# Side-chain choices in a minibinder for an anti-sigma factor antagonist

The binder covered a surface of helices and neighbouring loops on an anti-sigma factor antagonist from Actinoplanes, where hydrophobic side chains lay among serines, arginines and acidic residues.

Target sequence: MSLQYRIERDASTVTVAPEGDVSLETVDVLREVLRSTVDAPNTDRIDVDMSGVTFLDSSGIGVLVAAQRAAAGRGISLMLREPTAMVRMVLQISNLEEILVRETVDD

Starting minibinder, 91 residues: MSDKDLTKEERELLKFIMDIHAPYIRYGDLPGMEEEEKEAQIEAFRVQLERSPVIFALQFGRDPELMKAAKKEGGKNFKKFVKLVERIKSN

All structures and outcomes here were computed, and experiments might show something different. Each round modified the best design so far, called the reference, and was judged against it.

## Round 1: V47N+R51F

In the binder's second helix, Val47 rested against target Ser94 and Asn95, while Arg51 touched target Ile93 and hydrogen-bonded to Asn95. With V47N+R51F, predicted affinity fell. No reliable complex emerged, so lost packing and hydrogen bonding were only possible explanations.

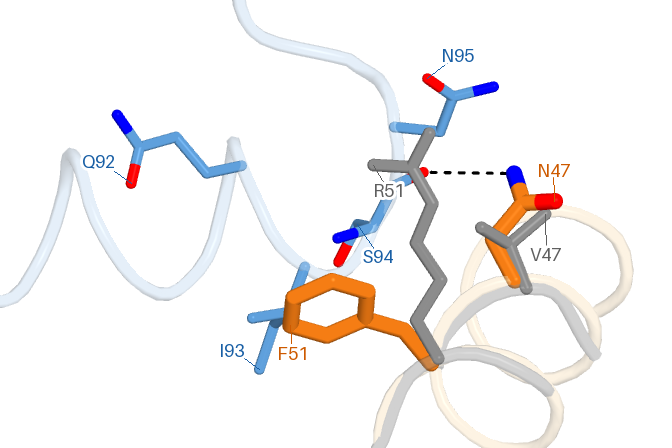
V47N+R51F near target Ile93, Ser94 and Asn95, with old side chains gray, new ones orange and target residues blue. Dashes in these pictures mark polar contacts in a single prediction; some don't hold up in repeat predictions, and the text doesn't count them.

## Round 2: Q48F

Q48F replaced a second-helix glutamine that touched target Ile93 and hydrogen-bonded to Ser94. The variant ranked about the same and was not kept. Its ring lay against target Val90 and Ile93, suggesting that hydrophobic contact roughly repaid the lost hydrogen bond.

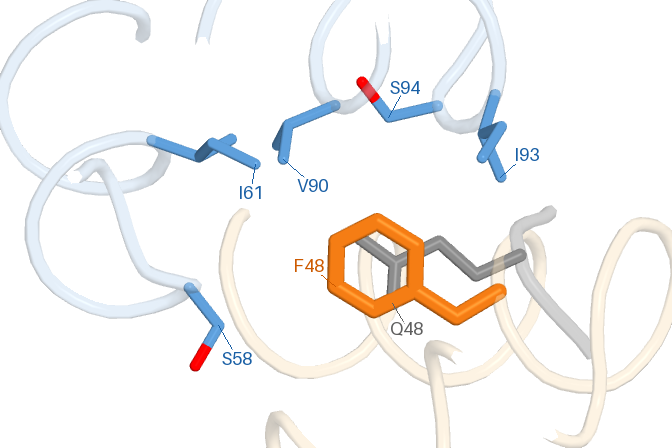
Q48F beside target Val90, Ile93 and Ser94.

## Round 3: E37Y+R51F

Binder Glu37, also in the second helix, formed a salt bridge with target Arg31 and lay over Gly62 and Val63. E37Y+R51F made it aromatic, along with the arginine bonded to target Asn95. The pair ranked worse. Its placement was uncertain, but neither ring could have supplied the original charge.

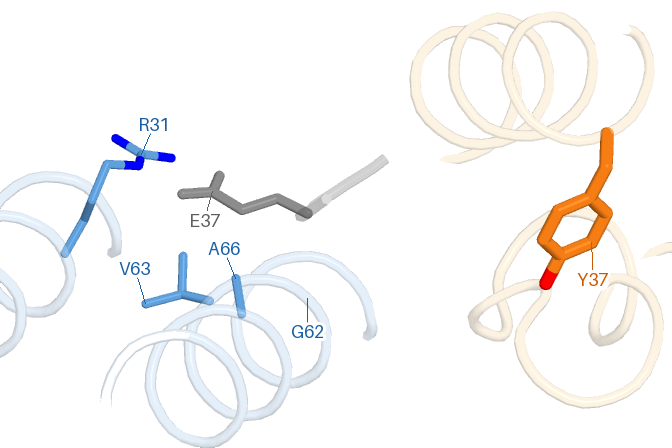
E37Y overlaid on the earlier pose, near target Arg31, Gly62 and Val63.

## Round 4: R51P

R51P changed only the arginine that reached target Ile93 and Asn95. This variant was predicted to bind more weakly, and its binding mode was unresolved. Like phenylalanine, proline could not replace arginine's hydrogen bond, and it may also have distorted the helix.

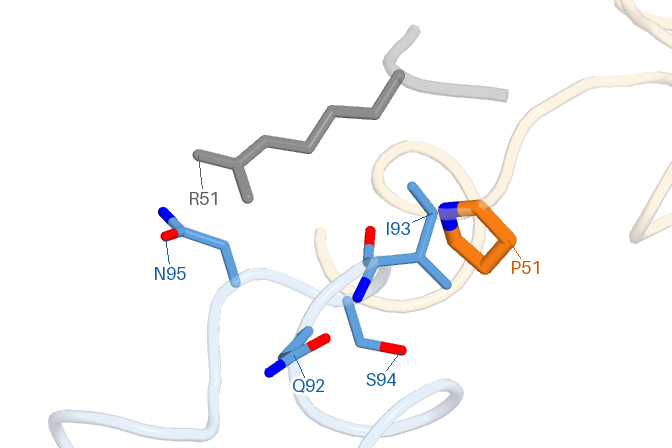
R51P superimposed on the earlier pose, beside target Ile93 and Asn95.

## Round 5: E37V+Q59Y

E37V+Q59Y altered the glutamate paired with target Arg31 and a third-helix glutamine bonded to the backbone of target Ser58. The design ranked lower. Without a dependable structure, the missing negative charge was a plausible cause, though the bulky tyrosine could also have contributed.

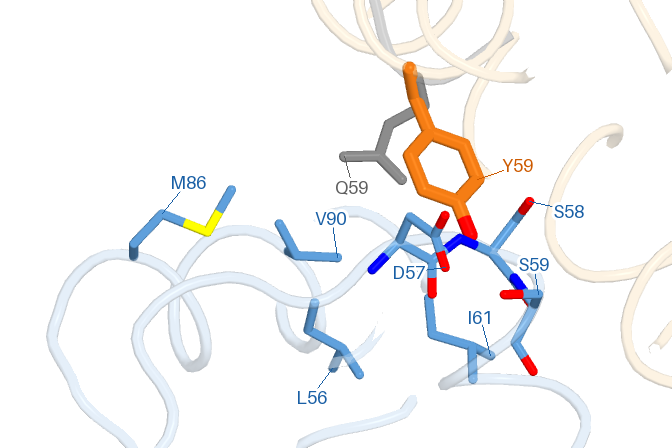
Q59Y laid onto the earlier pose, near target Leu56, Asp57 and Ser58.

## Round 6: Q59R+R62K

In the binder's third helix, Gln59 bonded to target Ser58 and Arg62 leaned on target Phe55. Predicted affinity fell with Q59R+R62K, and no clear binding arrangement was found. Arginine may have fitted poorly in glutamine's place, or lysine may have covered the target's ring less well than arginine's flat tip.

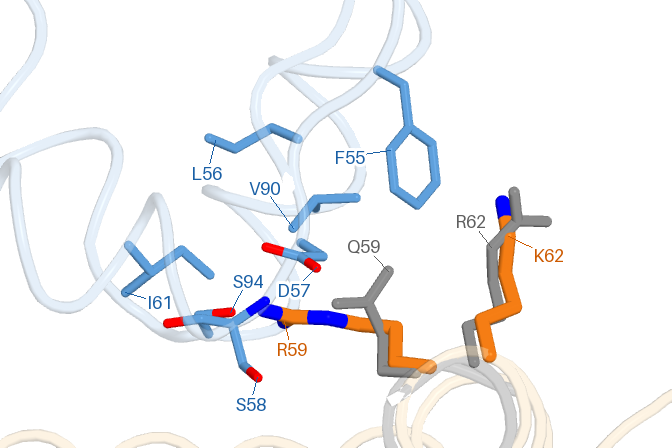
Q59R+R62K overlaid on the earlier pose, near target Phe55 and Ser58.

## Round 7: F45N+Q48E

F45N+Q48E exchanged a second-helix phenylalanine resting on target Ser58 and the glutamine contacting target Ile93 and Ser94. The variant ranked worse and could not be placed reliably. Putting a charge near hydrophobic Ile93 may have been costly, but the substitutions' effects were inseparable.

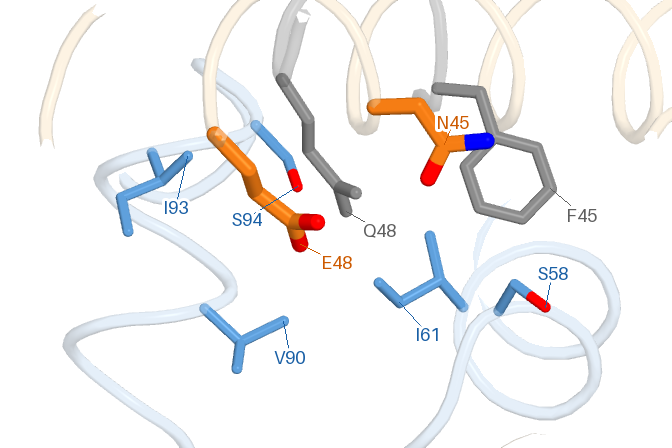
F45N+Q48E with target Ser58, Ile93 and Ser94.

## Round 8: E36Y+S52F

Binder Glu36, in the second helix, lay against target Arg69, and the binder's loop residue Ser52 met target Ile93. E36Y+S52F was predicted to bind more weakly, leaving the start as the reference. The geometry remained uncertain, although added bulk or lost attraction to Arg69 could have been responsible.

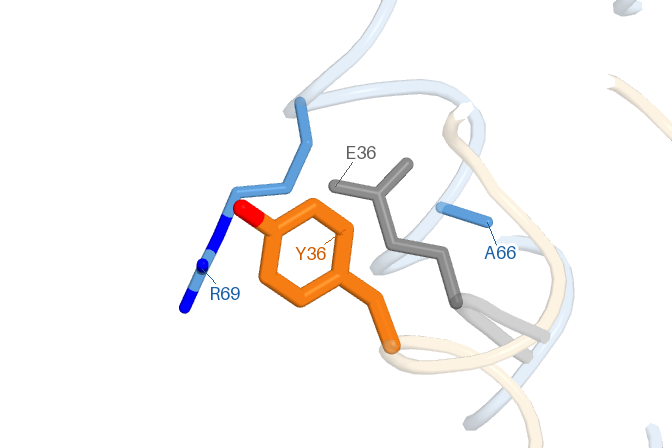
E36Y beside target Ala66 and Arg69.

## Round 9: D63S+E65L

D63S+E65L removed two binder acids: a loop aspartate that grazed target Leu24 and Ser58, and a fourth-helix glutamate against Leu24. Predicted affinity rose, and both substitutions entered the reference.

Binder Ser63 hydrogen-bonded to target Glu25, while binder Leu65 contacted target Leu24 and Glu25 and bonded to the latter through its backbone. Nearby, binder Arg62 gained a salt bridge with target Asp21. The pair probably eased repulsion from this acidic loop and gave Leu24 a hydrophobic partner, though neither substitution was tested alone.

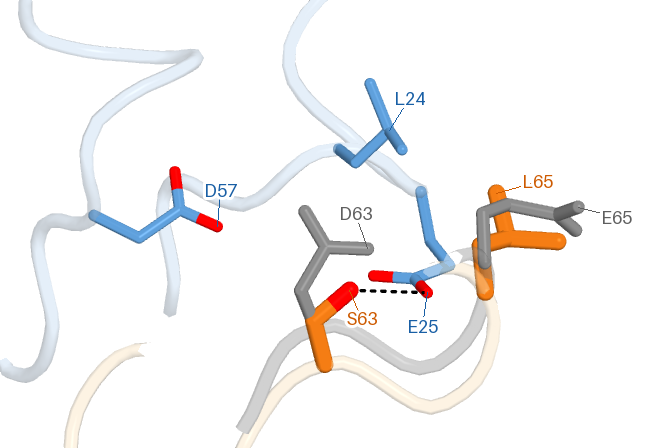
D63S+E65L near target Leu24 and Glu25, with the old binder laid onto the new pose.

## Round 10: F45A

F45A trimmed the side chain resting on target Ser58 to a methyl group. The design ranked far higher and became the reference.

The alanine itself hardly reached Ser58, but binder Ala44 now did, and binder Ile25 met target Leu24. The salt bridge from binder Glu34 to target Arg35 disappeared. The ring had perhaps propped the surfaces apart, a reminder that a residue can make contact and still hinder the overall fit.

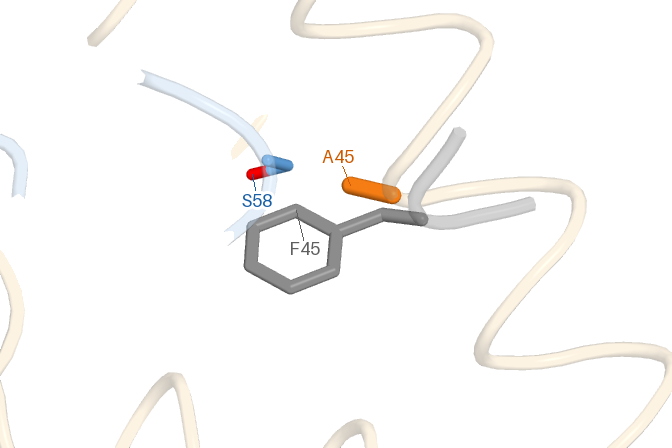
F45A beside target Ser58.

## Round 11: S52M+R62V

Binder Ser52 now only brushed target Ile93, whereas binder Arg62 engaged target Asp21 and Phe55. With S52M+R62V, predicted affinity fell sharply. Methionine reached Ile93, but valine found no lasting partner, and binder Gln41 lost its hydrogen bond to target Ser58. Losing arginine's charge and reach likely outweighed the new packing.

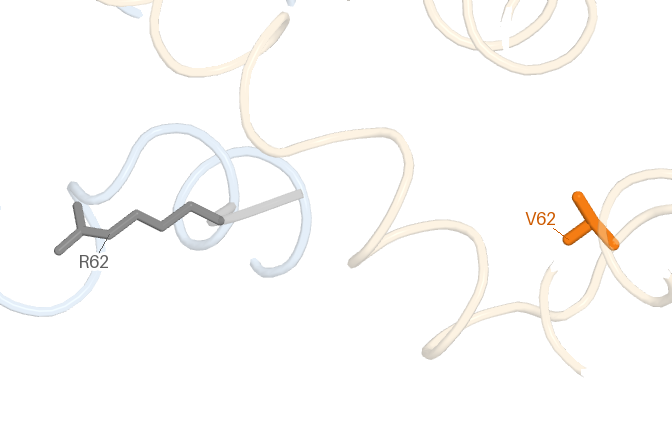
R62V with the old binder laid onto the new pose and no target residue close enough to draw.

## Round 12: I25W+E36Q

I25W+E36Q enlarged the first-helix isoleucine on target Leu24 and neutralized the glutamate that by now formed a salt bridge with target Arg69. It ranked far worse. Tryptophan made no consistent contact and glutamine only skimmed Arg69, so either loss could have driven the decline.

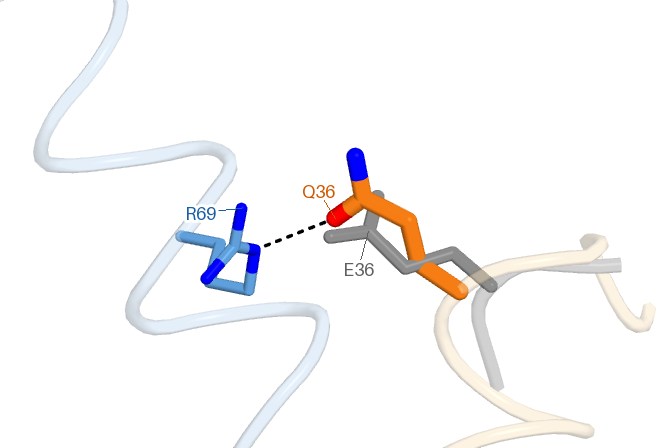
E36Q beside target Arg69.

## Round 13: Y24A

Tyr24, in the binder's first helix, had only marginal contact with target Leu24. Y24A was predicted to bind much more weakly. Alanine did not hold that contact, and binder Ile25 and Leu30 also lost touch with Leu24. The tyrosine probably supported these neighbours, a role its direct contacts concealed.

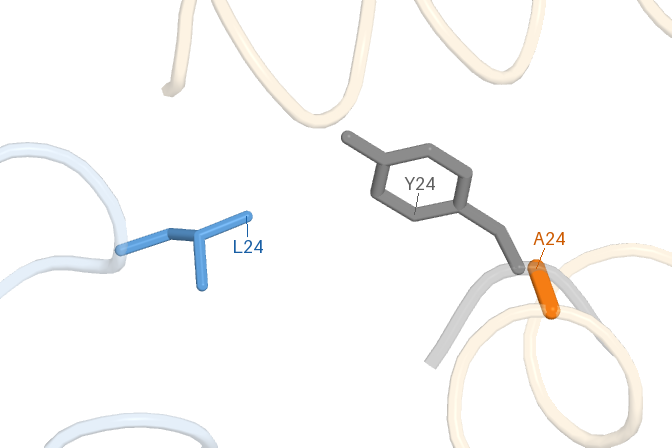
Y24A near target Leu24.

## Round 14: A45Y+R62Q

A45Y+R62Q replaced the alanine just reaching target Ser58 and the arginine spanning target Asp21 and Phe55. The variant ranked far lower. Tyrosine settled on Ser58, while binder Ala44 lost its contact there and Gln41 its hydrogen bond. The new glutamine still touched Phe55 but made no salt bridge. Renewed crowding and lost charge pairing were both plausible causes.

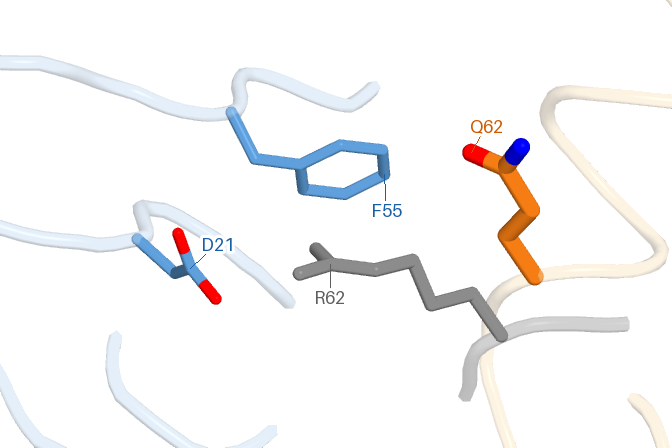
R62Q with target Asp21 and Phe55.

## Round 15: E37R

E37R reversed the charge of the glutamate paired with target Arg31. Predicted affinity fell steeply. No trustworthy complex was obtained, but repulsion from Arg31 was a likely reason, consistent with the lower ranks of the earlier pairs that removed this acid.

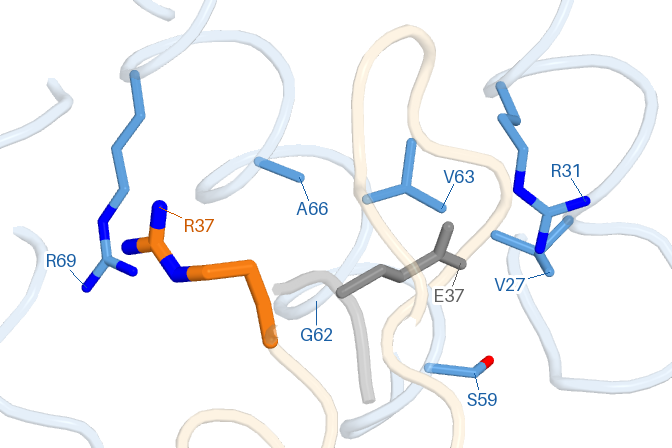
E37R superimposed on the earlier pose, near target Arg31, Gly62 and Val63.

## Round 16: Q41D+I55L

Binder Gln41, in the second helix, hydrogen-bonded to target Ser58 and touched Ser59. Binder Ile55, in the third, lay against target Met89 and Ile93. Q41D+I55L was predicted to bind more tightly and became the reference.

Aspartate kept the Ser58 bond, leucine contacted target Val90 and Ile93, and binder Glu34 regained its bridge to target Arg35. A shorter hydrogen-bond acceptor, a differently branched hydrophobic residue, or both may have improved the fit.

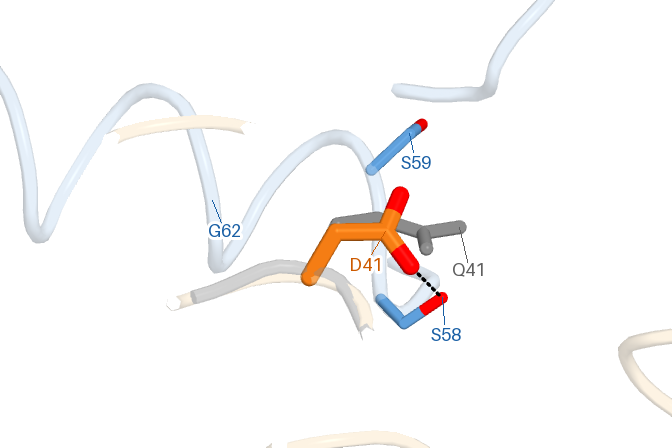
Q41D near target Ser58, Ser59 and Gly62.

## Round 17: M33R+L55I

M33R+L55I changed a loop methionine that grazed target Leu24 and Arg31, and reverted the leucine on target Val90 and Ile93. The design ranked far worse, with no convincing bound structure. Positive charge near Arg31 may have hurt, but its effect could not be separated from the reversion.

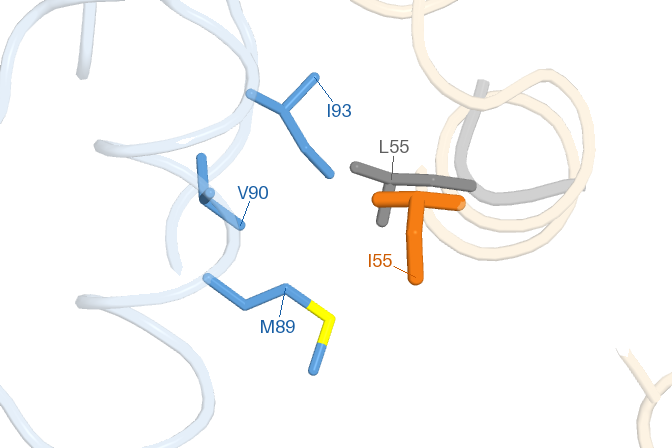
L55I beside target Met89, Val90 and Ile93.

## What the predictions favored

The best design came from round 16, carried Q41D+F45A+I55L+D63S+E65L, and ranked far better than the start, with a confidently modelled interface.

Final sequence: MSDKDLTKEERELLKFIMDIHAPYIRYGDLPGMEEEEKEADIEAARVQLERSPVLFALQFGRSPLLMKAAKKEGGKNFKKFVKLVERIKSN

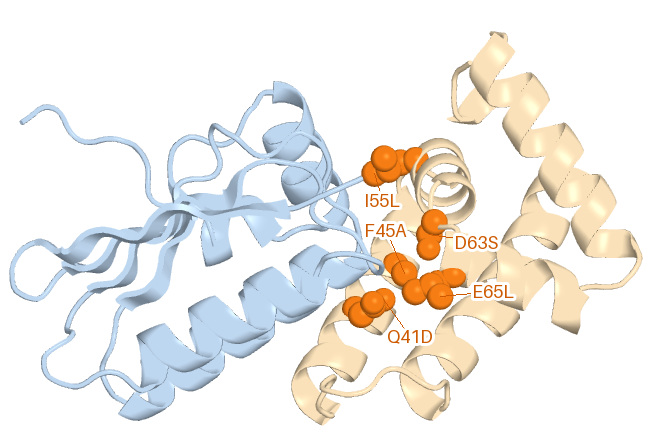
The final complex, with the target pale blue, the binder pale orange and side chains differing from the start as orange spheres.

The predictions favored complementary charges: binder Glu36 and Glu37 facing target Arg69 and Arg31, and binder Arg62 facing target Asp21. Binder Asp41, Arg51 and Ser63 supplied hydrogen bonds to target Ser58, Asn95 and Glu25, respectively. Aliphatic side chains suited the hydrophobic patches, with binder Leu55 on target Val90 and Ile93, and binder Ile25 and Leu65 on target Leu24.

Many of these preferences rested on paired substitutions. The clearest single results favored a small alanine at binder position 45, tyrosine at 24 and an acid at 37. The predictions argued against proline at 51 and, less directly, against acids facing target Glu25 or trading a salt bridge for hydrophobic bulk.